The binder, an antibody Fv, covers a patch of a DUF2283 domain-containing protein where a helical stretch runs between loops and strands. Structures and outcomes here are all a model's predictions, and nothing has been measured.

Target: MNSVRITYDSEGDTLYISFGQPRGGTGYQISDQILLRLEPAGCVPVGLTIFNFLHHINSGQGIELDDVDDDLATALASKPVSQFLRVRKHNGKLAAYLREPSLREAVST

Starting binder: VH: QVQLVQSGAEVKKPGSSVKVSCKASGYTSTSYYINWVRQAPGQGLEWIGQIFPENGDTNYNAKFQGRVTITVDKSTTTAYMELSSLRSEDTAVYFCAGTKGYYPFSPLRYWGQGTTVTVSS VL: DIQMTQSPSSLSASVGDRVTITCKASQDIDEFLAWYQQKPGKAPKFLIYYAFILKWGVPDRFSGSGSGTDFTLTISSLQPEDFATYFCQQYDEFPFTFGQGTKLEIK

Co-folded model of the target and the binder:
Amino acid sequence: MNSVRITYDSEGDTLYISFGQPRGGTGYQISDQILLRLEPAGCVPVGLTIFNFLHHINSGQGIELDDVDDDLATALASKPVSQFLRVRKHNGKLAAYLREPSLREAVST
Amino acid sequence: QVQLVQSGAEVKKPGSSVKVSCKASGYTSTSYYINWVRQAPGQGLEWIGQIFPENGDTNYNAKFQGRVTITVDKSTTTAYMELSSLRSEDTAVYFCAGTKGYYPFSPLRYWGQGTTVTVSS
Amino acid sequence: DIQMTQSPSSLSASVGDRVTITCKASQDIDEFLAWYQQKPGKAPKFLIYYAFILKWGVPDRFSGSGSGTDFTLTISSLQPEDFATYFCQQYDEFPFTFGQGTKLEIK
């Protein structure tokens, strides 16, 4: 888990983040804007995809998440994912905020 | 579903060693950490260290460096904590605690029942 | 090492009361804080992680809040089974450290 690869598709405004070595996983669309990939049968994040990336990072608005199960909540609250997403609770629902310094640097370089 | 079952109480003399076991069941893989935490009578909680059973990697609290060894037997899914050169202030309940997932900086989700170690002077 | 300081060290309350326990870290730990409940002679029970996420099955009268250095555990309507000692714990860096505990007693 100590290598992170970031790729930005400027035409689609889509940020792709991979954690560790490429490996199989299950993708969970936790909102219209966020896809979280986990190892099979686990809570270990292997990838994160952020759609409409610059739009959301420039707005600063939170992205309301769908209901997440225990595995997804564990992965969202993990340090690797928390580098890029800050999760907050609003009125009983979870929302994700993009961590501006880390993510803006990723697309600038 | 995850259960951690520890070995029984121990009474030890100063200068000796103790080895406490923690058998894990209900984990679907070896991708988790087992932590060790102790609690002296009427006191708070003190973290001793952790082990990643998959590869045997450990992280220790520097306070215990040189006196503690944490190991695992993967064939029995059992972790061990050995504390040497025992002193009376090592009298405590020793807990093992497991994480969900394999990230070392994780909360202690599952707890063993505790093992009382008494060091009598 | 990161020092975790809880307030108060003890408090007395009645069933139905709203109680608040605070936890202060000696440095910024983001949201990497957990809360545990412990009854006499028992192992700690995991309640909350990431400062505010309840473990599945924990009653929603428990809530957590805070980020950085200042954190709060709230029980909105105290029940008889909630009389226990509560510990916060940081897991941002090694060694993991715990607050000294807050003993919640029946009035």

The target's loops present E39, C43 and V44, its helical stretch runs from acidic D70 and D71 to K79 and S82, and a strand carries R86 through K89. Binder residues are marked heavy or light and numbered sequentially along each chain, and unmarked residues are the target's. The baseline is the best design so far.

Heavy Y102 rests on E39 and V44, while light I53 grazes A77. What follows from heavy Y102T with light I53V?

Result: Predicted binding is reduced. The threonine keeps only V44, and the valine brushes A73. Lost packing may contribute, but neither swap is tested alone.

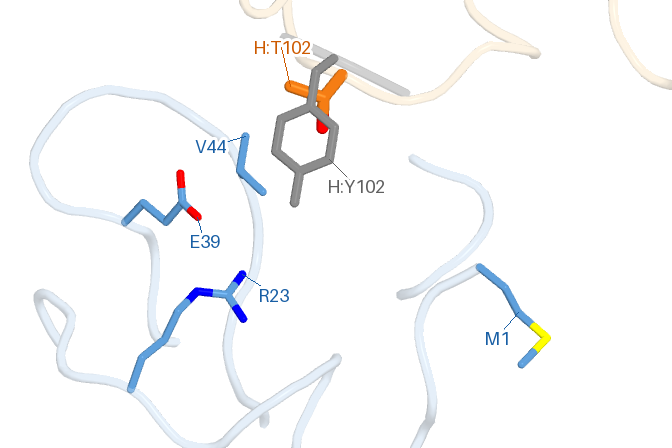
Heavy Y102T near target E39 and V44, with the old side chain gray, the new one orange and target residues blue. Throughout, dashed lines are the polar contacts of just the one model drawn; only those that persist from model to model count as bonds in the text.

Light F52 lies against V87, R88 and K89. How does light F52T fare alongside light I53T, at the position grazing A77?

Result: Predicted binding is greatly reduced, and the model cannot place the binder reliably. A small polar threonine probably cannot cover the strand as the ring does.

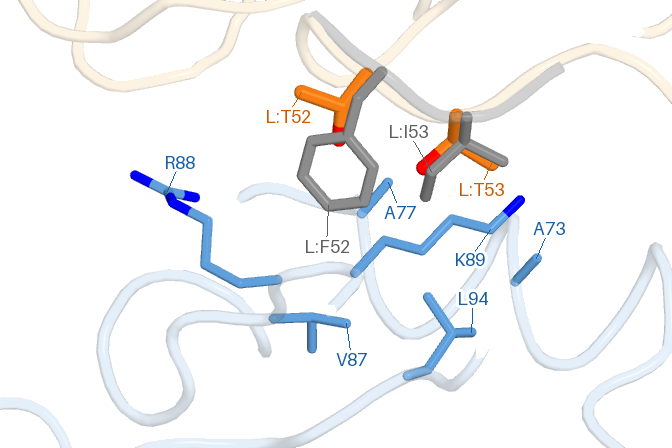
Light F52T and I53T near target A77, V87, R88 and K89.

Heavy F105 has no consistent contact. What if heavy F105G joins heavy Y102L, replacing the tyrosine on E39 and V44?

Result: Predicted binding is essentially unchanged, so the baseline stays. The leucine holds V44 and the glycine skims K79. Neither ring seems indispensable.

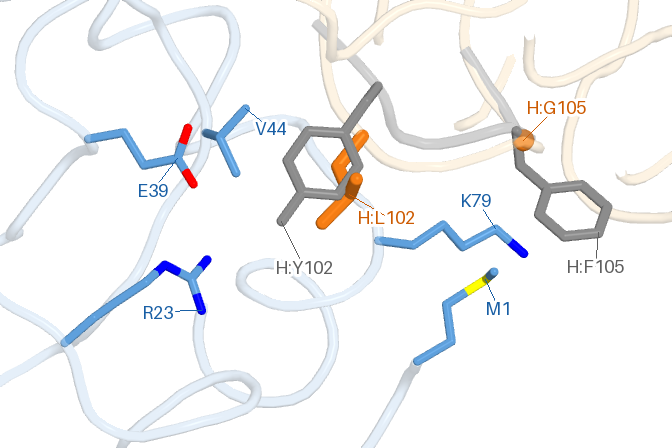
Heavy Y102L and F105G near target E39, V44 and K79.

Heavy G101 just reaches C43, and light F32 packs against K79 and S82. What do heavy G101V and light F32T do?

Result: The candidate's predicted binding is sharply reduced, with no dependable pose. Valine might crowd the loop, or threonine might leave K79 uncovered.

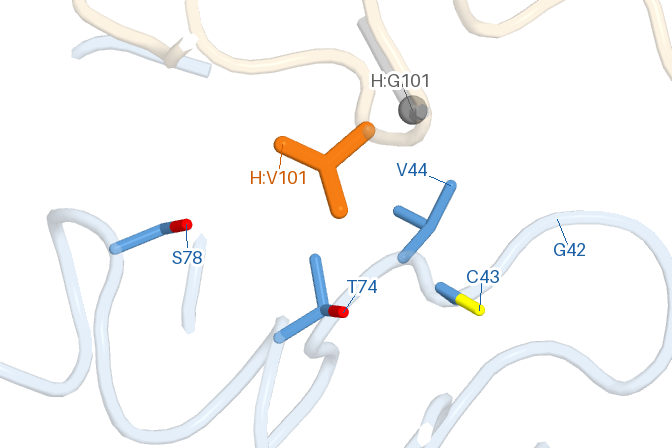
Heavy G101V near target C43 and V44.

Heavy Y103 touches K79 and P80, light Y50 touches A77 and V87, and light W56 touches D69 and D70. How do heavy Y103T, light Y50V and light W56Y perform together?

Result: No trustworthy complex forms, and predicted binding is much reduced. Shrinking three contacting side chains presumably removes too much surface.

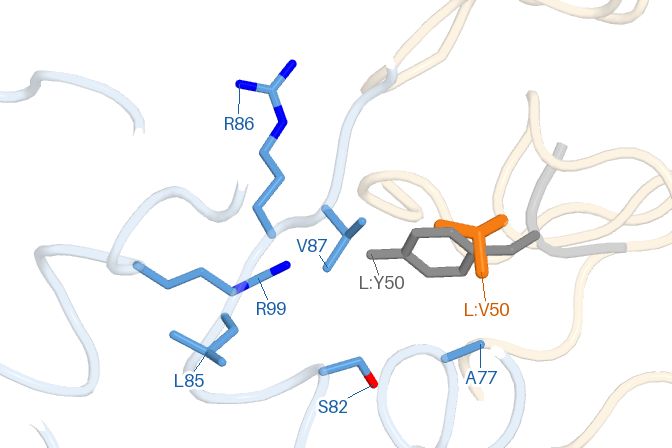
Light Y50V near target A77, S82 and V87.

Consider heavy G101T beside C43, heavy Y103K at K79 and P80, and light Y49W at a framework position on A77. What happens?

Result: Predicted binding is greatly reduced, and the pose is uncertain. The new lysine could repel K79, or either enlarged residue could clash.

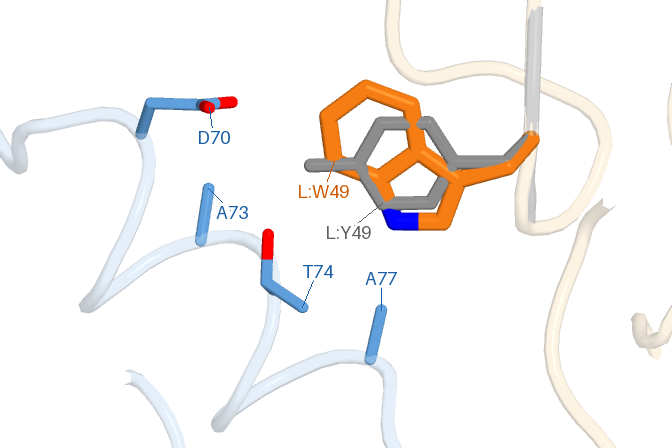
Light Y49W laid onto the baseline's pose, near target A73, T74 and A77.

Heavy F105 still lacks a steady partner. What does heavy F105Q do alone?

Result: Predicted binding is improved, making this the baseline. The glutamine packs against K79, and a flexible polar side chain plausibly suits that charged neighbor. Hydrogen bonds also appear from light Y50 to the V87 backbone and from light S67 to R86.

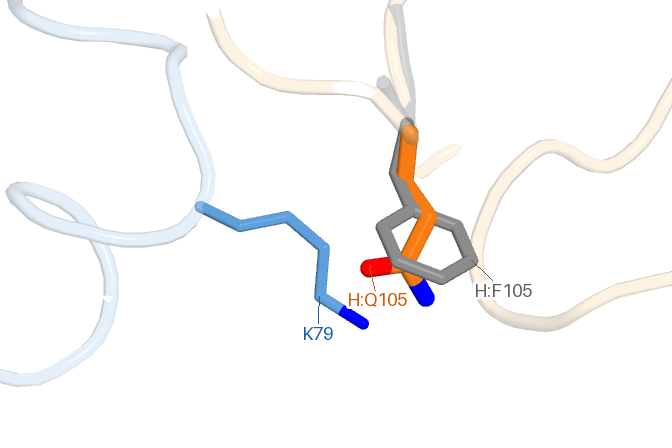
Heavy F105Q beside target K79.

Heavy Y102 now touches M1, V44 and P45, light F32 meets K79 and S82, and light Y49 meets A77. What about heavy Y102D, light F32L and light Y49T?

Result: Together they leave predicted binding reduced. The aspartate sits near the like charge of E39, the leucine loses S82, and the threonine hardly reaches A77. Repulsion and thinner packing are both plausible causes.

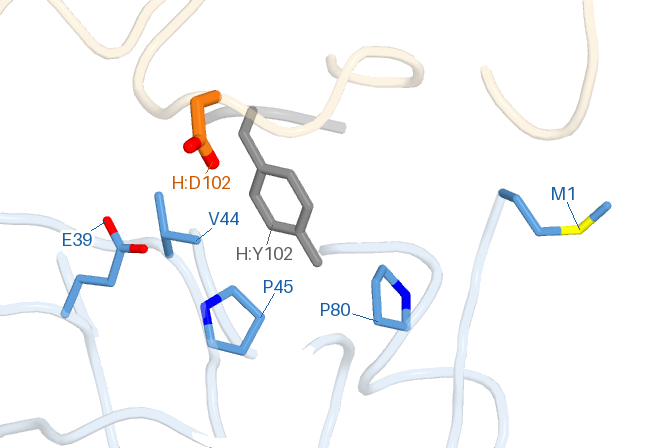
Heavy Y102D near target E39, V44 and P45.

Heavy S106 makes no lasting contact. What is the effect of heavy S106F?

Result: Predicted binding is reduced. The ring reaches S78, but heavy K100 loses T74, heavy Y102 loses P45, and light Y50 loses its backbone hydrogen bond. In this setting, the bulk seems to unsettle existing contacts.

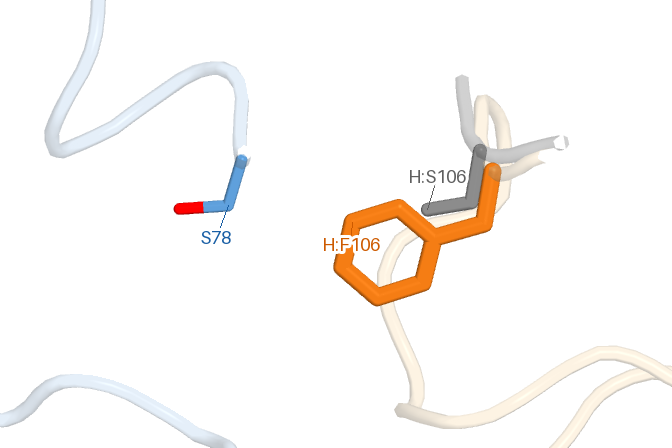
Heavy S106F beside target S78.

Light F32 lies on K79 and S82. How does light F32Y, which adds a hydroxyl, compare?

Result: With predicted binding about level, the baseline stands. The tyrosine keeps K79 and hydrogen-bonds to S82, while light S67 loses its bond to R86, perhaps an even trade.

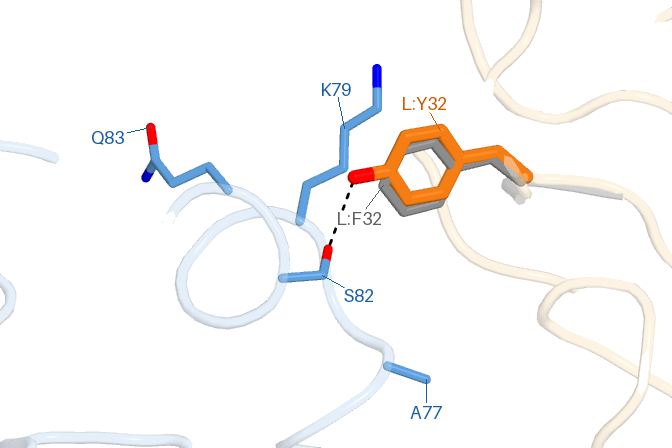
Light F32Y near target K79 and S82.

Heavy Q105 touches K79, light E31 forms salt bridges with R86, R88 and R99, and light F52 covers V87 through K89. What comes of heavy Q105Y, light E31N and light F52V?

Result: This candidate shows reduced predicted binding. The tyrosine keeps K79, but neutral asparagine forms no salt bridges and valine only skims the strand. Those losses are the likely causes.

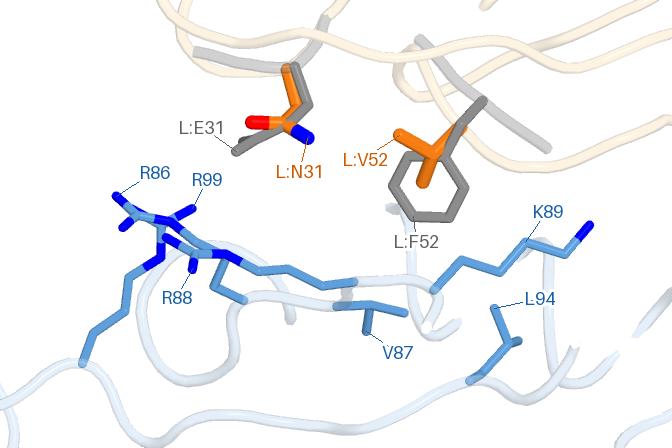
Light F52V and E31N near target R86, V87, R88, K89 and R99.

Heavy Y103 rests on K79 and P80, and light E31 pairs with three arginines. Where do heavy Y103L and light E31D lead?

Result: Predicted binding is improved, and both swaps enter the baseline. Leucine packs against nonpolar V44 and P80. Aspartate retains R86 and R88, light D30 also pairs with R86, and heavy Y102 hydrogen-bonds to E39. A better hydrophobic fit with the charge preserved may explain the gain, though the swaps' shares are unknown.

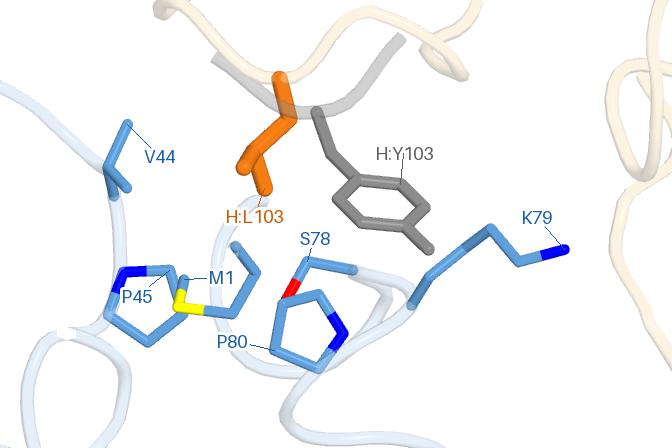
Heavy Y103L near target V44, K79 and P80.

Light F52 now spans V87, R88, K89 and L94. What does light F52I change?

Result: This single swap leaves predicted binding greatly reduced. Isoleucine holds only R88, suggesting that the site needs the ring's broad, flat face as well as hydrophobicity.

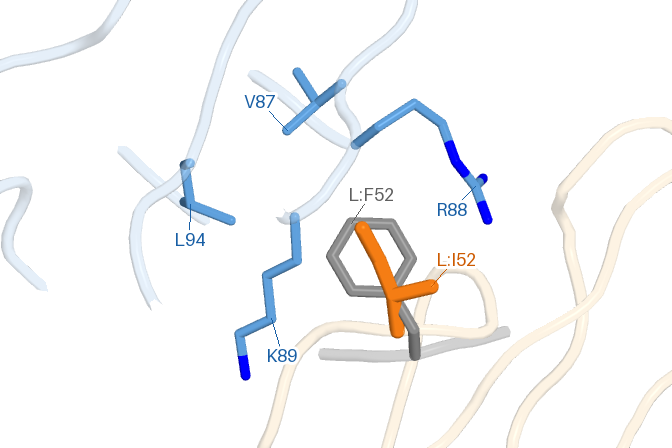
Light F52I near target V87, R88, K89 and L94.

Light D31 pairs with R86 and R88, light F32 touches K79 and S82, and light Y50 touches A77 and V87. How do light D31Q, F32T and Y50N fare?

Result: Predicted binding is steeply reduced, and no reliable placement emerges. Removing a charge and two rings at once probably costs too much.

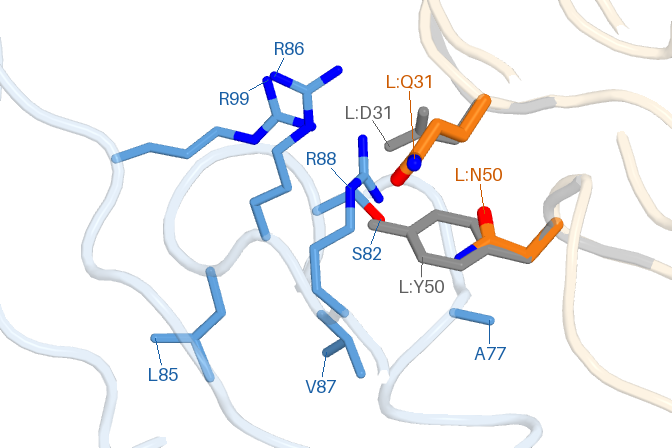
Light Y50N and D31Q laid onto the baseline's pose, near target A77, R86, V87 and R88.

Heavy P53 has no stable contact, while light F52 covers V87, R88, K89 and L94. What if heavy P53A accompanies light F52I?

Result: Again predicted binding is greatly reduced, now without a credible pose. The isoleucine alone is enough for a large loss, so the alanine's role is unclear.

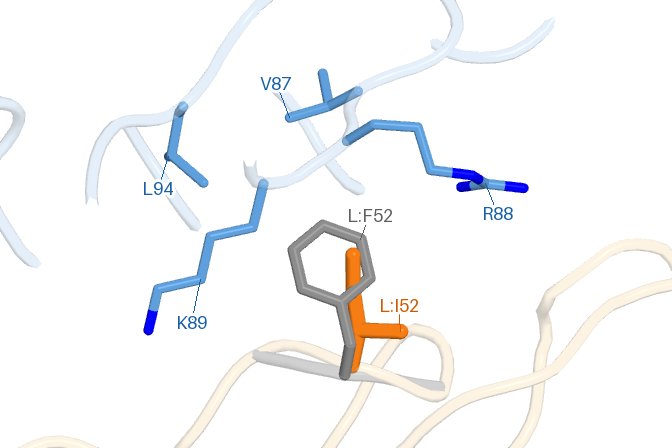
Light F52I laid onto the baseline's pose, near target V87, R88, K89 and L94.

Heavy Y33 and heavy S106 have no steady partners, and heavy Y102 touches E39 and V44. What do heavy Y33W, Y102G and S106F do together?

Result: Predicted binding is improved, and all three swaps are kept. The phenylalanine packs against C43, T74 and S78, the glycine barely meets V44, and the tryptophan makes no regular contact. Since heavy S106F alone reduced predicted binding on an earlier baseline, the glycine or the inherited heavy L103 may let the loop accommodate the ring. No candidate separates these effects.

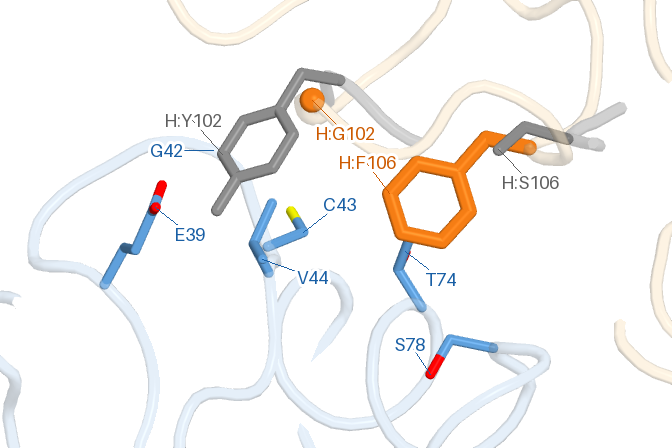
Heavy Y102G and S106F near target E39, C43, V44, T74 and S78.

This candidate is the best overall, with predicted binding greatly improved over the start and a confidently modelled interface. It carries heavy Y33W, Y102G, Y103L, F105Q and S106F, plus light E31D.

Final binder: VH: QVQLVQSGAEVKKPGSSVKVSCKASGYTSTSYWINWVRQAPGQGLEWIGQIFPENGDTNYNAKFQGRVTITVDKSTTTAYMELSSLRSEDTAVYFCAGTKGGLPQFPLRYWGQGTTVTVSS VL: DIQMTQSPSSLSASVGDRVTITCKASQDIDDFLAWYQQKPGKAPKFLIYYAFILKWGVPDRFSGSGSGTDFTLTISSLQPEDFATYFCQQYDEFPFTFGQGTKLEIK

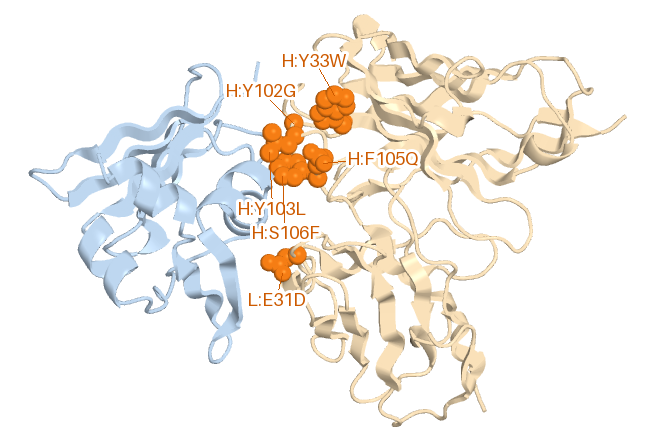
The whole final complex, with the target pale blue, the binder pale orange and side chains that differ from the start as orange spheres.

For this target, the predictions favor aromatic cover flanked by complementary charges. The clearest preference is phenylalanine at light 52, spread over V87, R88, K89 and L94. Light 32 takes phenylalanine or tyrosine against K79 and S82. Tyrosines at light 49 and 50 cover the area around A77, though they are only ever changed alongside other residues.

Acids at light 30 and 31 meet R86, R88 and R99. Light D92 pairs with K79, and heavy K100 and heavy R109 with the acidic patch of D70 and D71, although these three go untested. In the heavy loop, the predictions favor leucine at 103 on V44 and P80, glutamine at 105 on K79, and phenylalanine at 106 only in the final combination, which includes glycine at 102.

They argue most firmly against shrinking light F52. More tentatively, they discourage neutralizing light 31, enlarging heavy G101, and placing an acid near E39 or a base near K79.